The target is Pathogenesis-related protein 10 from Petrosaviidae.

Target sequence: MASTNSWTVEIASPVAAPRLFRAAVMDWHTLAPKVTSHVVASAHPVEGEGGVGSVRQFNFTSAMPFGFVKERLEFLDVDKCECKSTLVEGGGIGVAIETAASHVKVESAAGGGCVVKVDSTYKLLPGVEVQDEITKAKESVTNIFKAAEAYLVANPEAYN

Starting binder sequence: EEIKLKLPKNATEEDIDKFIKELKELLEKYKNDPEKVEEAKRQFQDNFVKNAPAKKIKLFKKLVKKYFKDDKNFQEWYEVFMAALIFGFGYPQ

All structures and outcomes here reflect a computer's prediction of the interface, and none comes from the laboratory.

The first mutant, E79Q + F89G, is expected to be a stronger binder than the start and becomes the running best. On binder helix 4, E79 places a negative charge near target D132, whereas neutral Q79 hydrogen-bonds to it. In the following loop, F89G gives up contacts with target W7, A137 and V141, while binder P92 gains target F58 and E71. Relief of repulsion and a more flexible loop are both plausible causes.

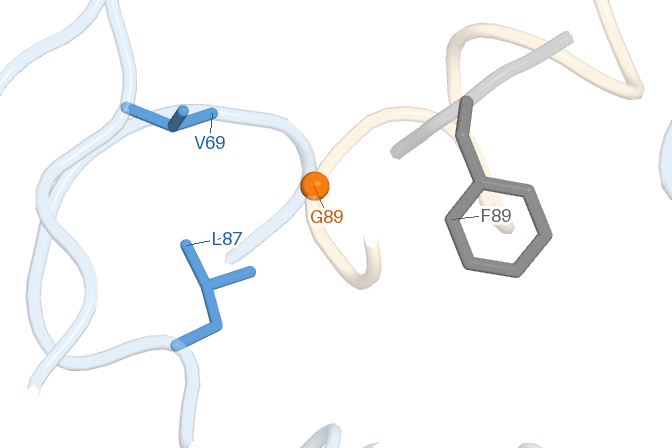
F89G near target V69 and L87, with the old binder overlaid on the new pose; the old side chain is gray, the new one orange and target residues blue. In every panel, a dashed line is a polar contact in that particular model; some don't hold up in repeat predictions, and the text doesn't count them.

K58H + A83L is predicted to be harmful. Binder K58, on helix 3, loses its salt bridge to target E129, and the histidine only grazes target G127. On helix 4, leucine reaches target A137 but loses the alanine's contact with target E133. The missing charge pair may matter, but the two effects are not separated.

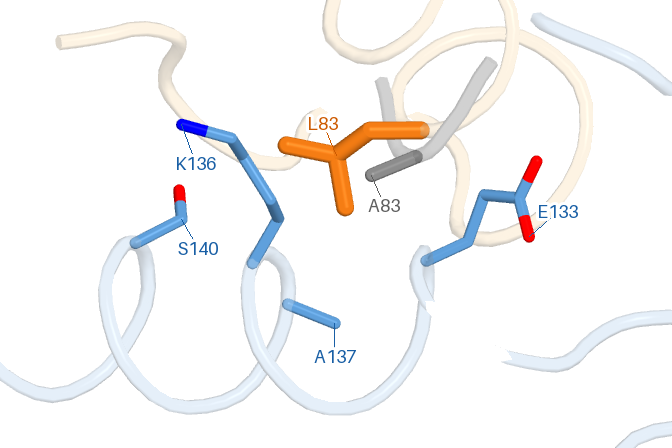
A83L with target E133, K136, A137 and S140.

Q79R + P92M is predicted to be harmless but no improvement, and is not retained. Arginine turns the hydrogen bond with target D132 into a salt bridge. In the binder loop, methionine trades the proline's contacts with target W28, F58 and E71 for one with target W7. The changes may offset each other, or each may matter little.

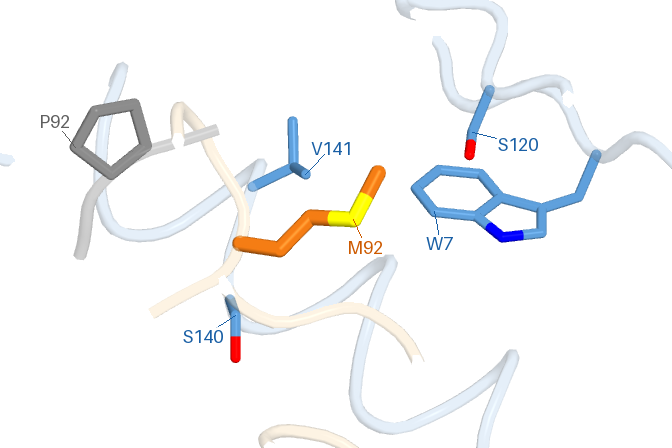
P92M with target W7, S120, S140 and V141, the old binder overlaid on the new pose.

M82D + A83D is expected to hurt severely. Both original helix 4 residues rest against target E133, and A83 also touches target K136. The mutant cannot be placed reliably on the target, so its contacts are unknown. Two carboxylates beside a glutamate would probably repel it, and aspartate is also a poor helix former.

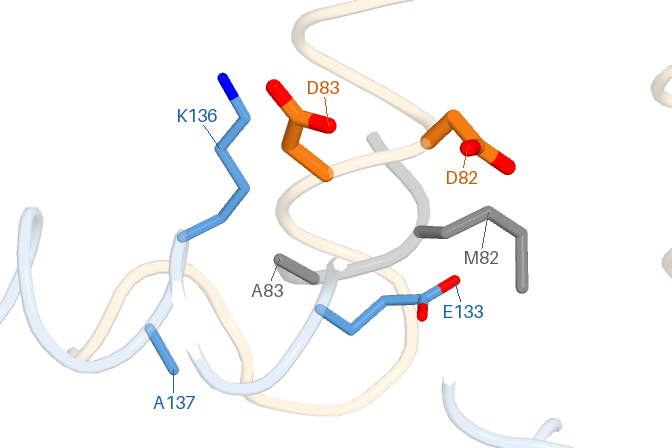
A83D and M82D with target E133, K136 and A137.

L85W + Q93S is expected to be a much weaker binder. L85, on binder helix 4, lies against a nonpolar patch formed by target P65, F66, V95 and A96. Tryptophan keeps three of these but loses P65, and the binder repositions, which suggests that the ring is too bulky. At the binder's C-terminus, serine also gives up the glutamine's contact with target M64.

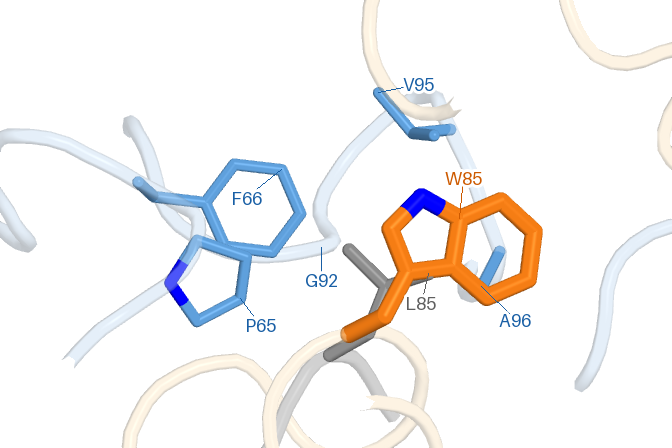
L85W with target P65, F66, G92, V95 and A96.

M82R + F87Q is predicted to be very harmful. Binder F87, at the end of helix 4, sits among target W7, Y122, V130, E133, I134 and A137. Glutamine retains only A137, and the binding position changes. R82 gains a salt bridge to target E133 and a hydrogen bond to the target E129 backbone, while binder K61 loses both of those interactions. Emptying a largely hydrophobic pocket is the likelier cost.

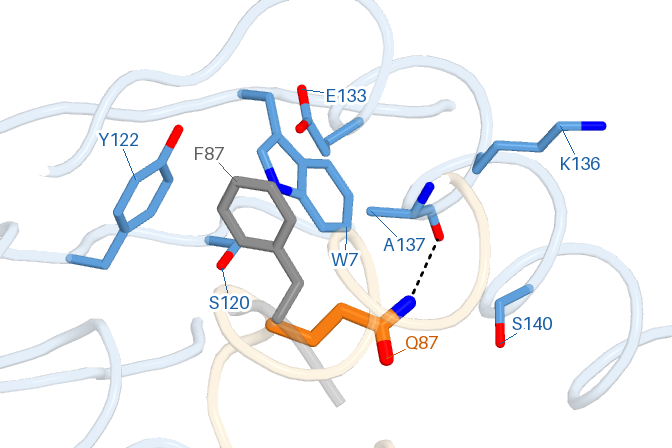
F87Q with target W7, S120, Y122, E133, K136, A137 and S140.

A54Y + A83M is expected neither to help nor to hurt, leaving the running best unchanged. On binder helix 3, tyrosine keeps the contact with target L125 and adds target P126. Methionine preserves the alanine's contacts with target E133 and K136 and extends to target A137 and S140. Position 83 can therefore accommodate a longer, flexible side chain, although the extra contact brings no evident gain.

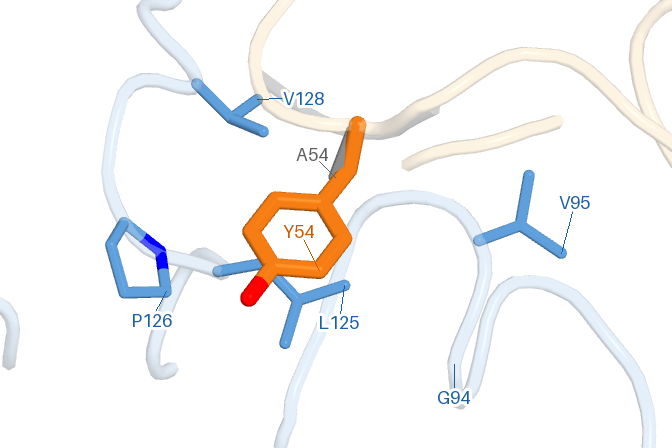
A54Y with target G94, V95, L125, P126 and V128.

K61D + G90A is predicted to be harmless, with no gain to carry forward. Binder K61, on helix 3, forms a salt bridge with target E133 and a hydrogen bond to the target E129 backbone, whereas aspartate has no lasting partner. In the loop, G90A removes a backbone hydrogen bond to target S102, while binder Y91 picks up target S102, V118 and S120. The lysine's bonds appear dispensable, unless the rearranged loop compensates.

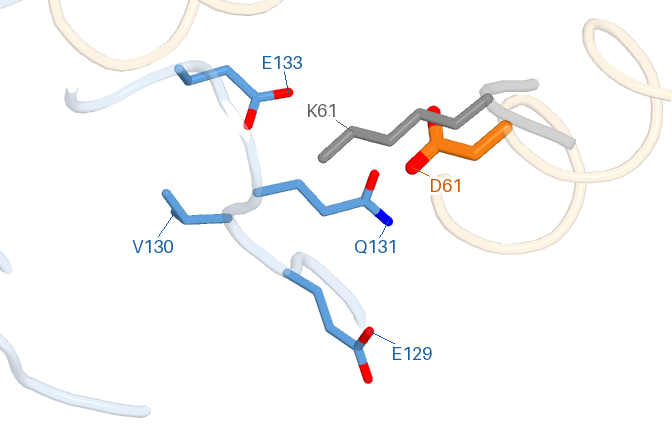
K61D with target E129, V130, Q131 and E133.

E76D + A83N is expected to hurt. Aspartate keeps the charge at position 76 of helix 4, but seems too short to maintain the salt bridge to target K136. Asparagine at 83 still touches target K136 but loses target E133, as leucine did. Either loss could be responsible, and both new residues favor a helix less than those they replace.

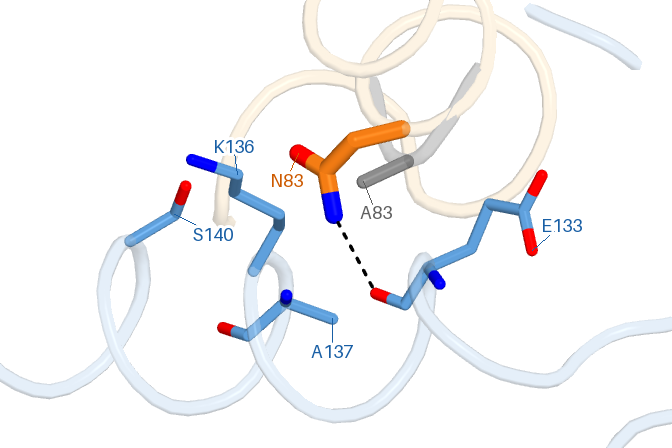
A83N with target E133, K136, A137 and S140.

For F81Y + P92F, the expectation is a far weaker binder. On helix 4, tyrosine touches target P65 just as phenylalanine does. The loop changes more: F92 leaves the proline's site at target W28, F58 and E71 for target M64, A137 and S140, and binder Y91 loses target I144. The rigid aromatic may misplace the loop, but methionine also left that site without penalty, so the contacts do not fully explain the result.

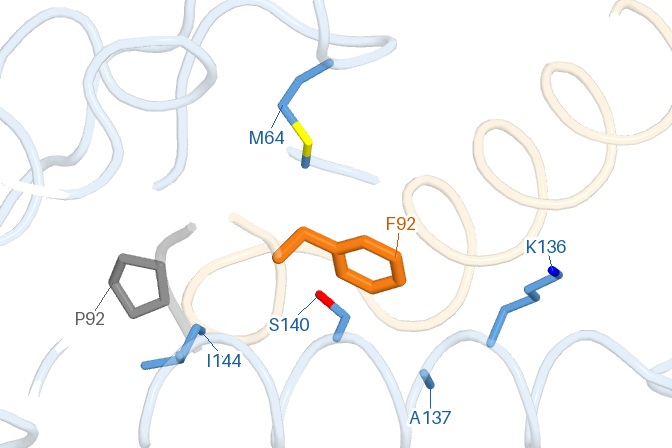
P92F with target M64, K136, A137, S140 and I144, the old binder overlaid on the new pose.

G89R is predicted to be helpful, and this mutant becomes the running best. Glycine at this loop position only brushes target F66, V69 and L87, while arginine forms a salt bridge with E71 on a target strand. Binder P92 loses target F58 and E71 in the process. As the sole mutation, G89R accounts for the gain, probably by bringing a positive charge within reach of that glutamate.

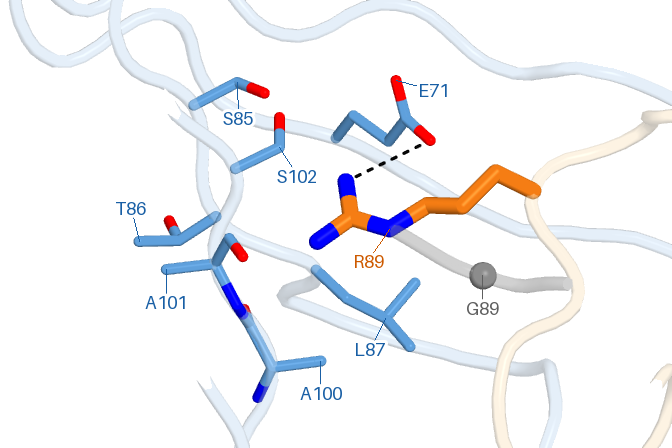
G89R with target E71, S85, T86, L87, A100, A101 and S102.

I86V + R89E is expected to hurt badly. The charge reversal removes the salt bridge to target E71 and leaves E89 in marginal contact with target S102 and S140. On helix 4, the smaller valine keeps target V130 but exchanges target E133 for I97. An acid that is unwelcome near E71 would fit the G89R result, though the valine may contribute.

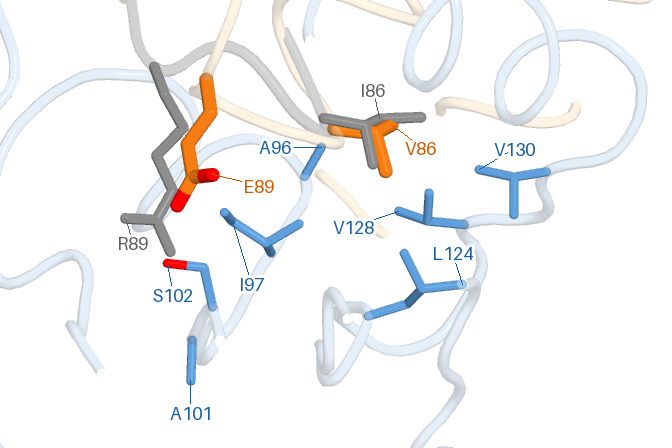
R89E and I86V with target A96, I97, A101, S102, L124, V128 and V130.

I57F + V80D is expected to be a much stronger binder and takes over as the running best. On helix 3, phenylalanine retains target A96 and V128 and adds V95, covering more of this nonpolar surface. On helix 4, aspartate keeps the valine's contact with target K136 and adds a salt bridge to it. Binder K61 also moves from target E129 and E133 to a hydrogen bond with target Q131. Both mutations suit their surroundings, and neither can be credited alone.

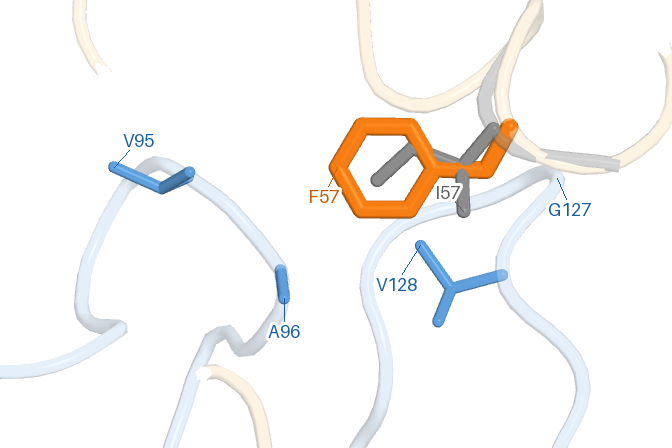
I57F with target V95, A96, G127 and V128.

K55R + F87I is predicted to be strongly harmful. Position 55 on helix 3 only skims target P126 and G127 with either side chain. Isoleucine at 87, like glutamine earlier, keeps just target A137 from the phenylalanine's pocket. Hydrophobicity alone thus seems insufficient, and the reach and flat shape of the ring are probably needed to meet target W7 and Y122.

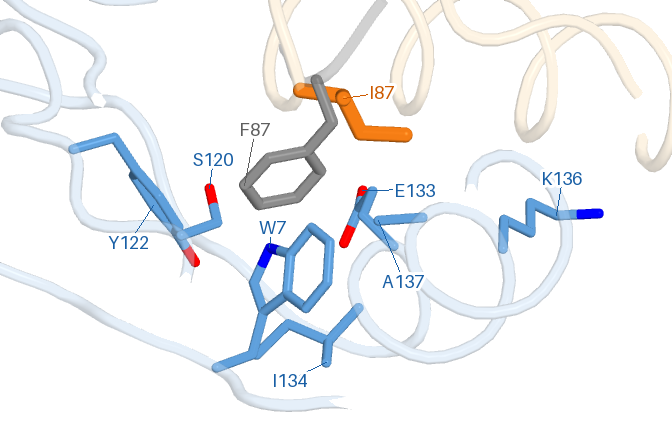
F87I with target W7, S120, Y122, E133, I134, K136 and A137.

F57Y + Y91N is expected to bind about as well as the running best, which stays in place. Y57 keeps target A96 and V128 and hydrogen-bonds to the target V95 backbone. In the loop, asparagine loses the tyrosine's contacts with target V25, R56 and C83, but the backbone hydrogen bond to target E71 survives. The main chain at 91 may matter more than the ring, unless Y57 makes up the loss.

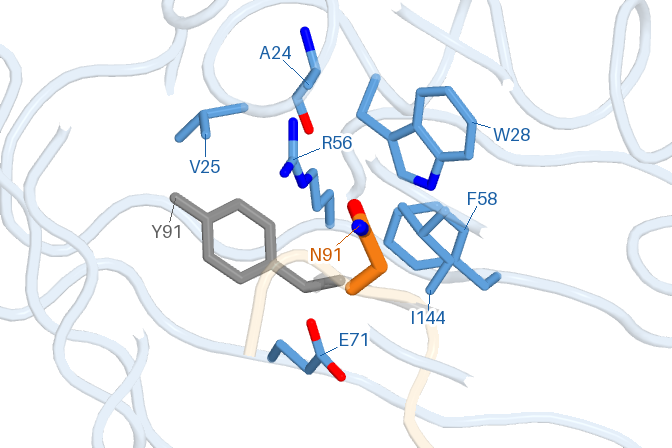
Y91N with target A24, V25, W28, R56, F58, E71 and I144.

F81L + Q93T is predicted to be harmless, without improving on the running best. Leucine takes over the phenylalanine's contact with target P65, so this helix 4 position does not appear to require an aromatic ring. Threonine loses the terminal glutamine's hydrogen bond to target S102 and finds no regular partner, suggesting that this bond adds little.

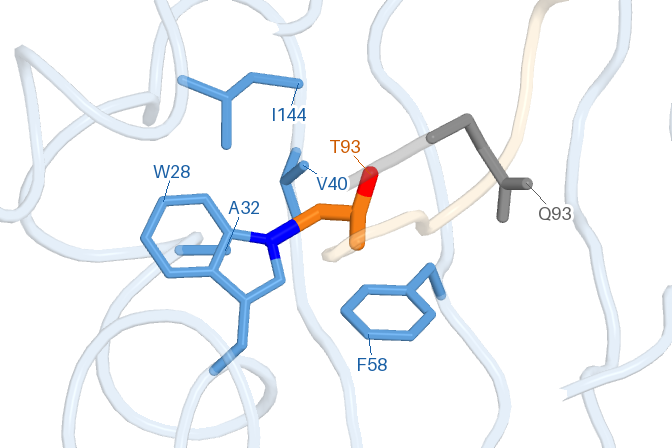
Q93T with target W28, A32, V40, F58 and I144, the old binder overlaid on the new pose.

With K58Q + M82Y, little change in binding is expected, and the pair is not kept. Glutamine still touches target E129 but cannot form the lysine's salt bridge. Tyrosine stays against target E133 and hydrogen-bonds to the target E129 backbone. Elsewhere, binder K61 regains its salt bridge to target E133 while binder D80 loses its own to target K136. The polar contacts along this edge appear able to substitute for one another.

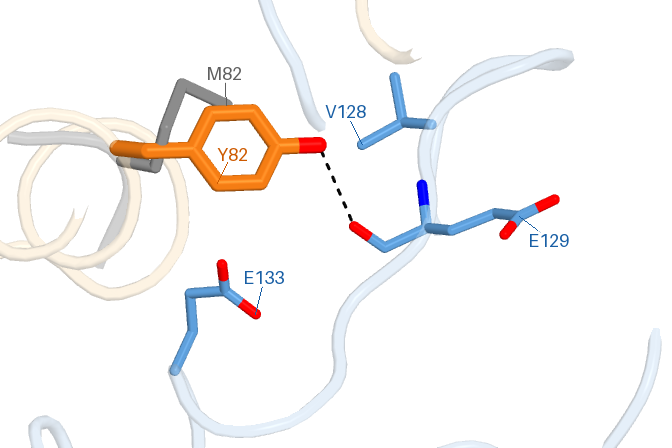
M82Y with target V128, E129 and E133.

F87M + G88L is expected to be a weaker binder. Methionine touches only target A137 and S140, leaving the rest of the phenylalanine's pocket. Leucine at the adjacent loop position, where glycine makes little contact, reaches target E71, S85, T86, L87, A100 and A101. The binder settles differently, and its R89 ends up near the like-charged target R56. The new contacts apparently do not repay these costs.

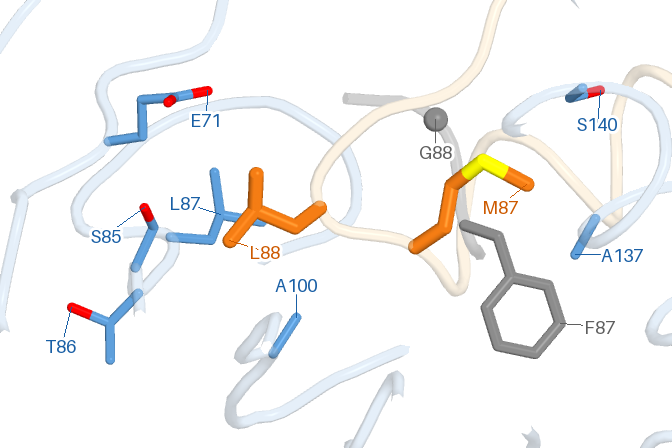
F87M and G88L with target E71, S85, T86, L87, A100, A137 and S140.

The best design overall is the I57F + V80D mutant, which differs from the start by I57F + E79Q + V80D + F89R. It is predicted to bind far better than the start, with a confidently modelled interface.

Final binder sequence: EEIKLKLPKNATEEDIDKFIKELKELLEKYKNDPEKVEEAKRQFQDNFVKNAPAKKFKLFKKLVKKYFKDDKNFQEWYQDFMAALIFGRGYPQ

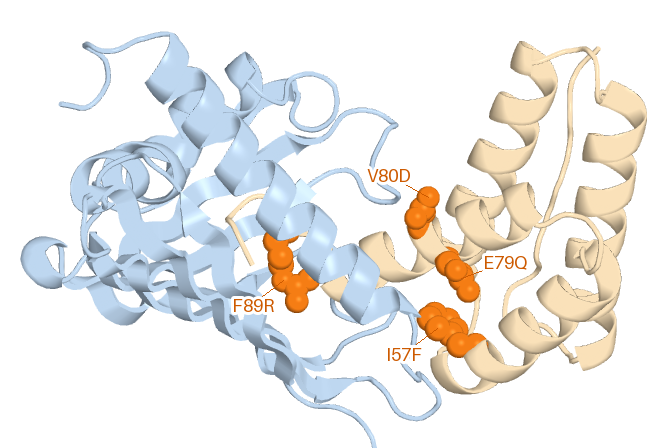
The final complex, with the target in pale blue, the binder in pale orange and side chains that differ from the start as orange spheres.

The predictions favor a binder that holds this target through hydrophobic side chains on helix 4, supported by helix 3 and the C-terminal loop. The clearest preference is phenylalanine at binder position 87, in the pocket of target W7, Y122, V130 and I134: every mutant replacing it fares worse, although each carries a second mutation. The best design also places leucine at 85 against target P65, F66, V95 and A96, and isoleucine at 86 against target V128 and V130. An aromatic at 57, either phenylalanine or tyrosine, covers target A96 and V128.

Around this core, the predictions favor glutamate at binder position 76 and aspartate at 80 facing target K136, and glutamine or arginine at 79 near target D132. Arginine at 89 is the only mutation shown to help in isolation, although in the final model it rests against target L87 and its earlier salt bridge to target E71 is absent. Alanine or methionine suits binder position 83, while 54, 61 and 91 appear tolerant. The features to avoid, each inferred from paired mutations, are acids at 82 and 83 beside target E133, an acid at 89, tryptophan at 85, phenylalanine at 92 and loss of the ring at 87.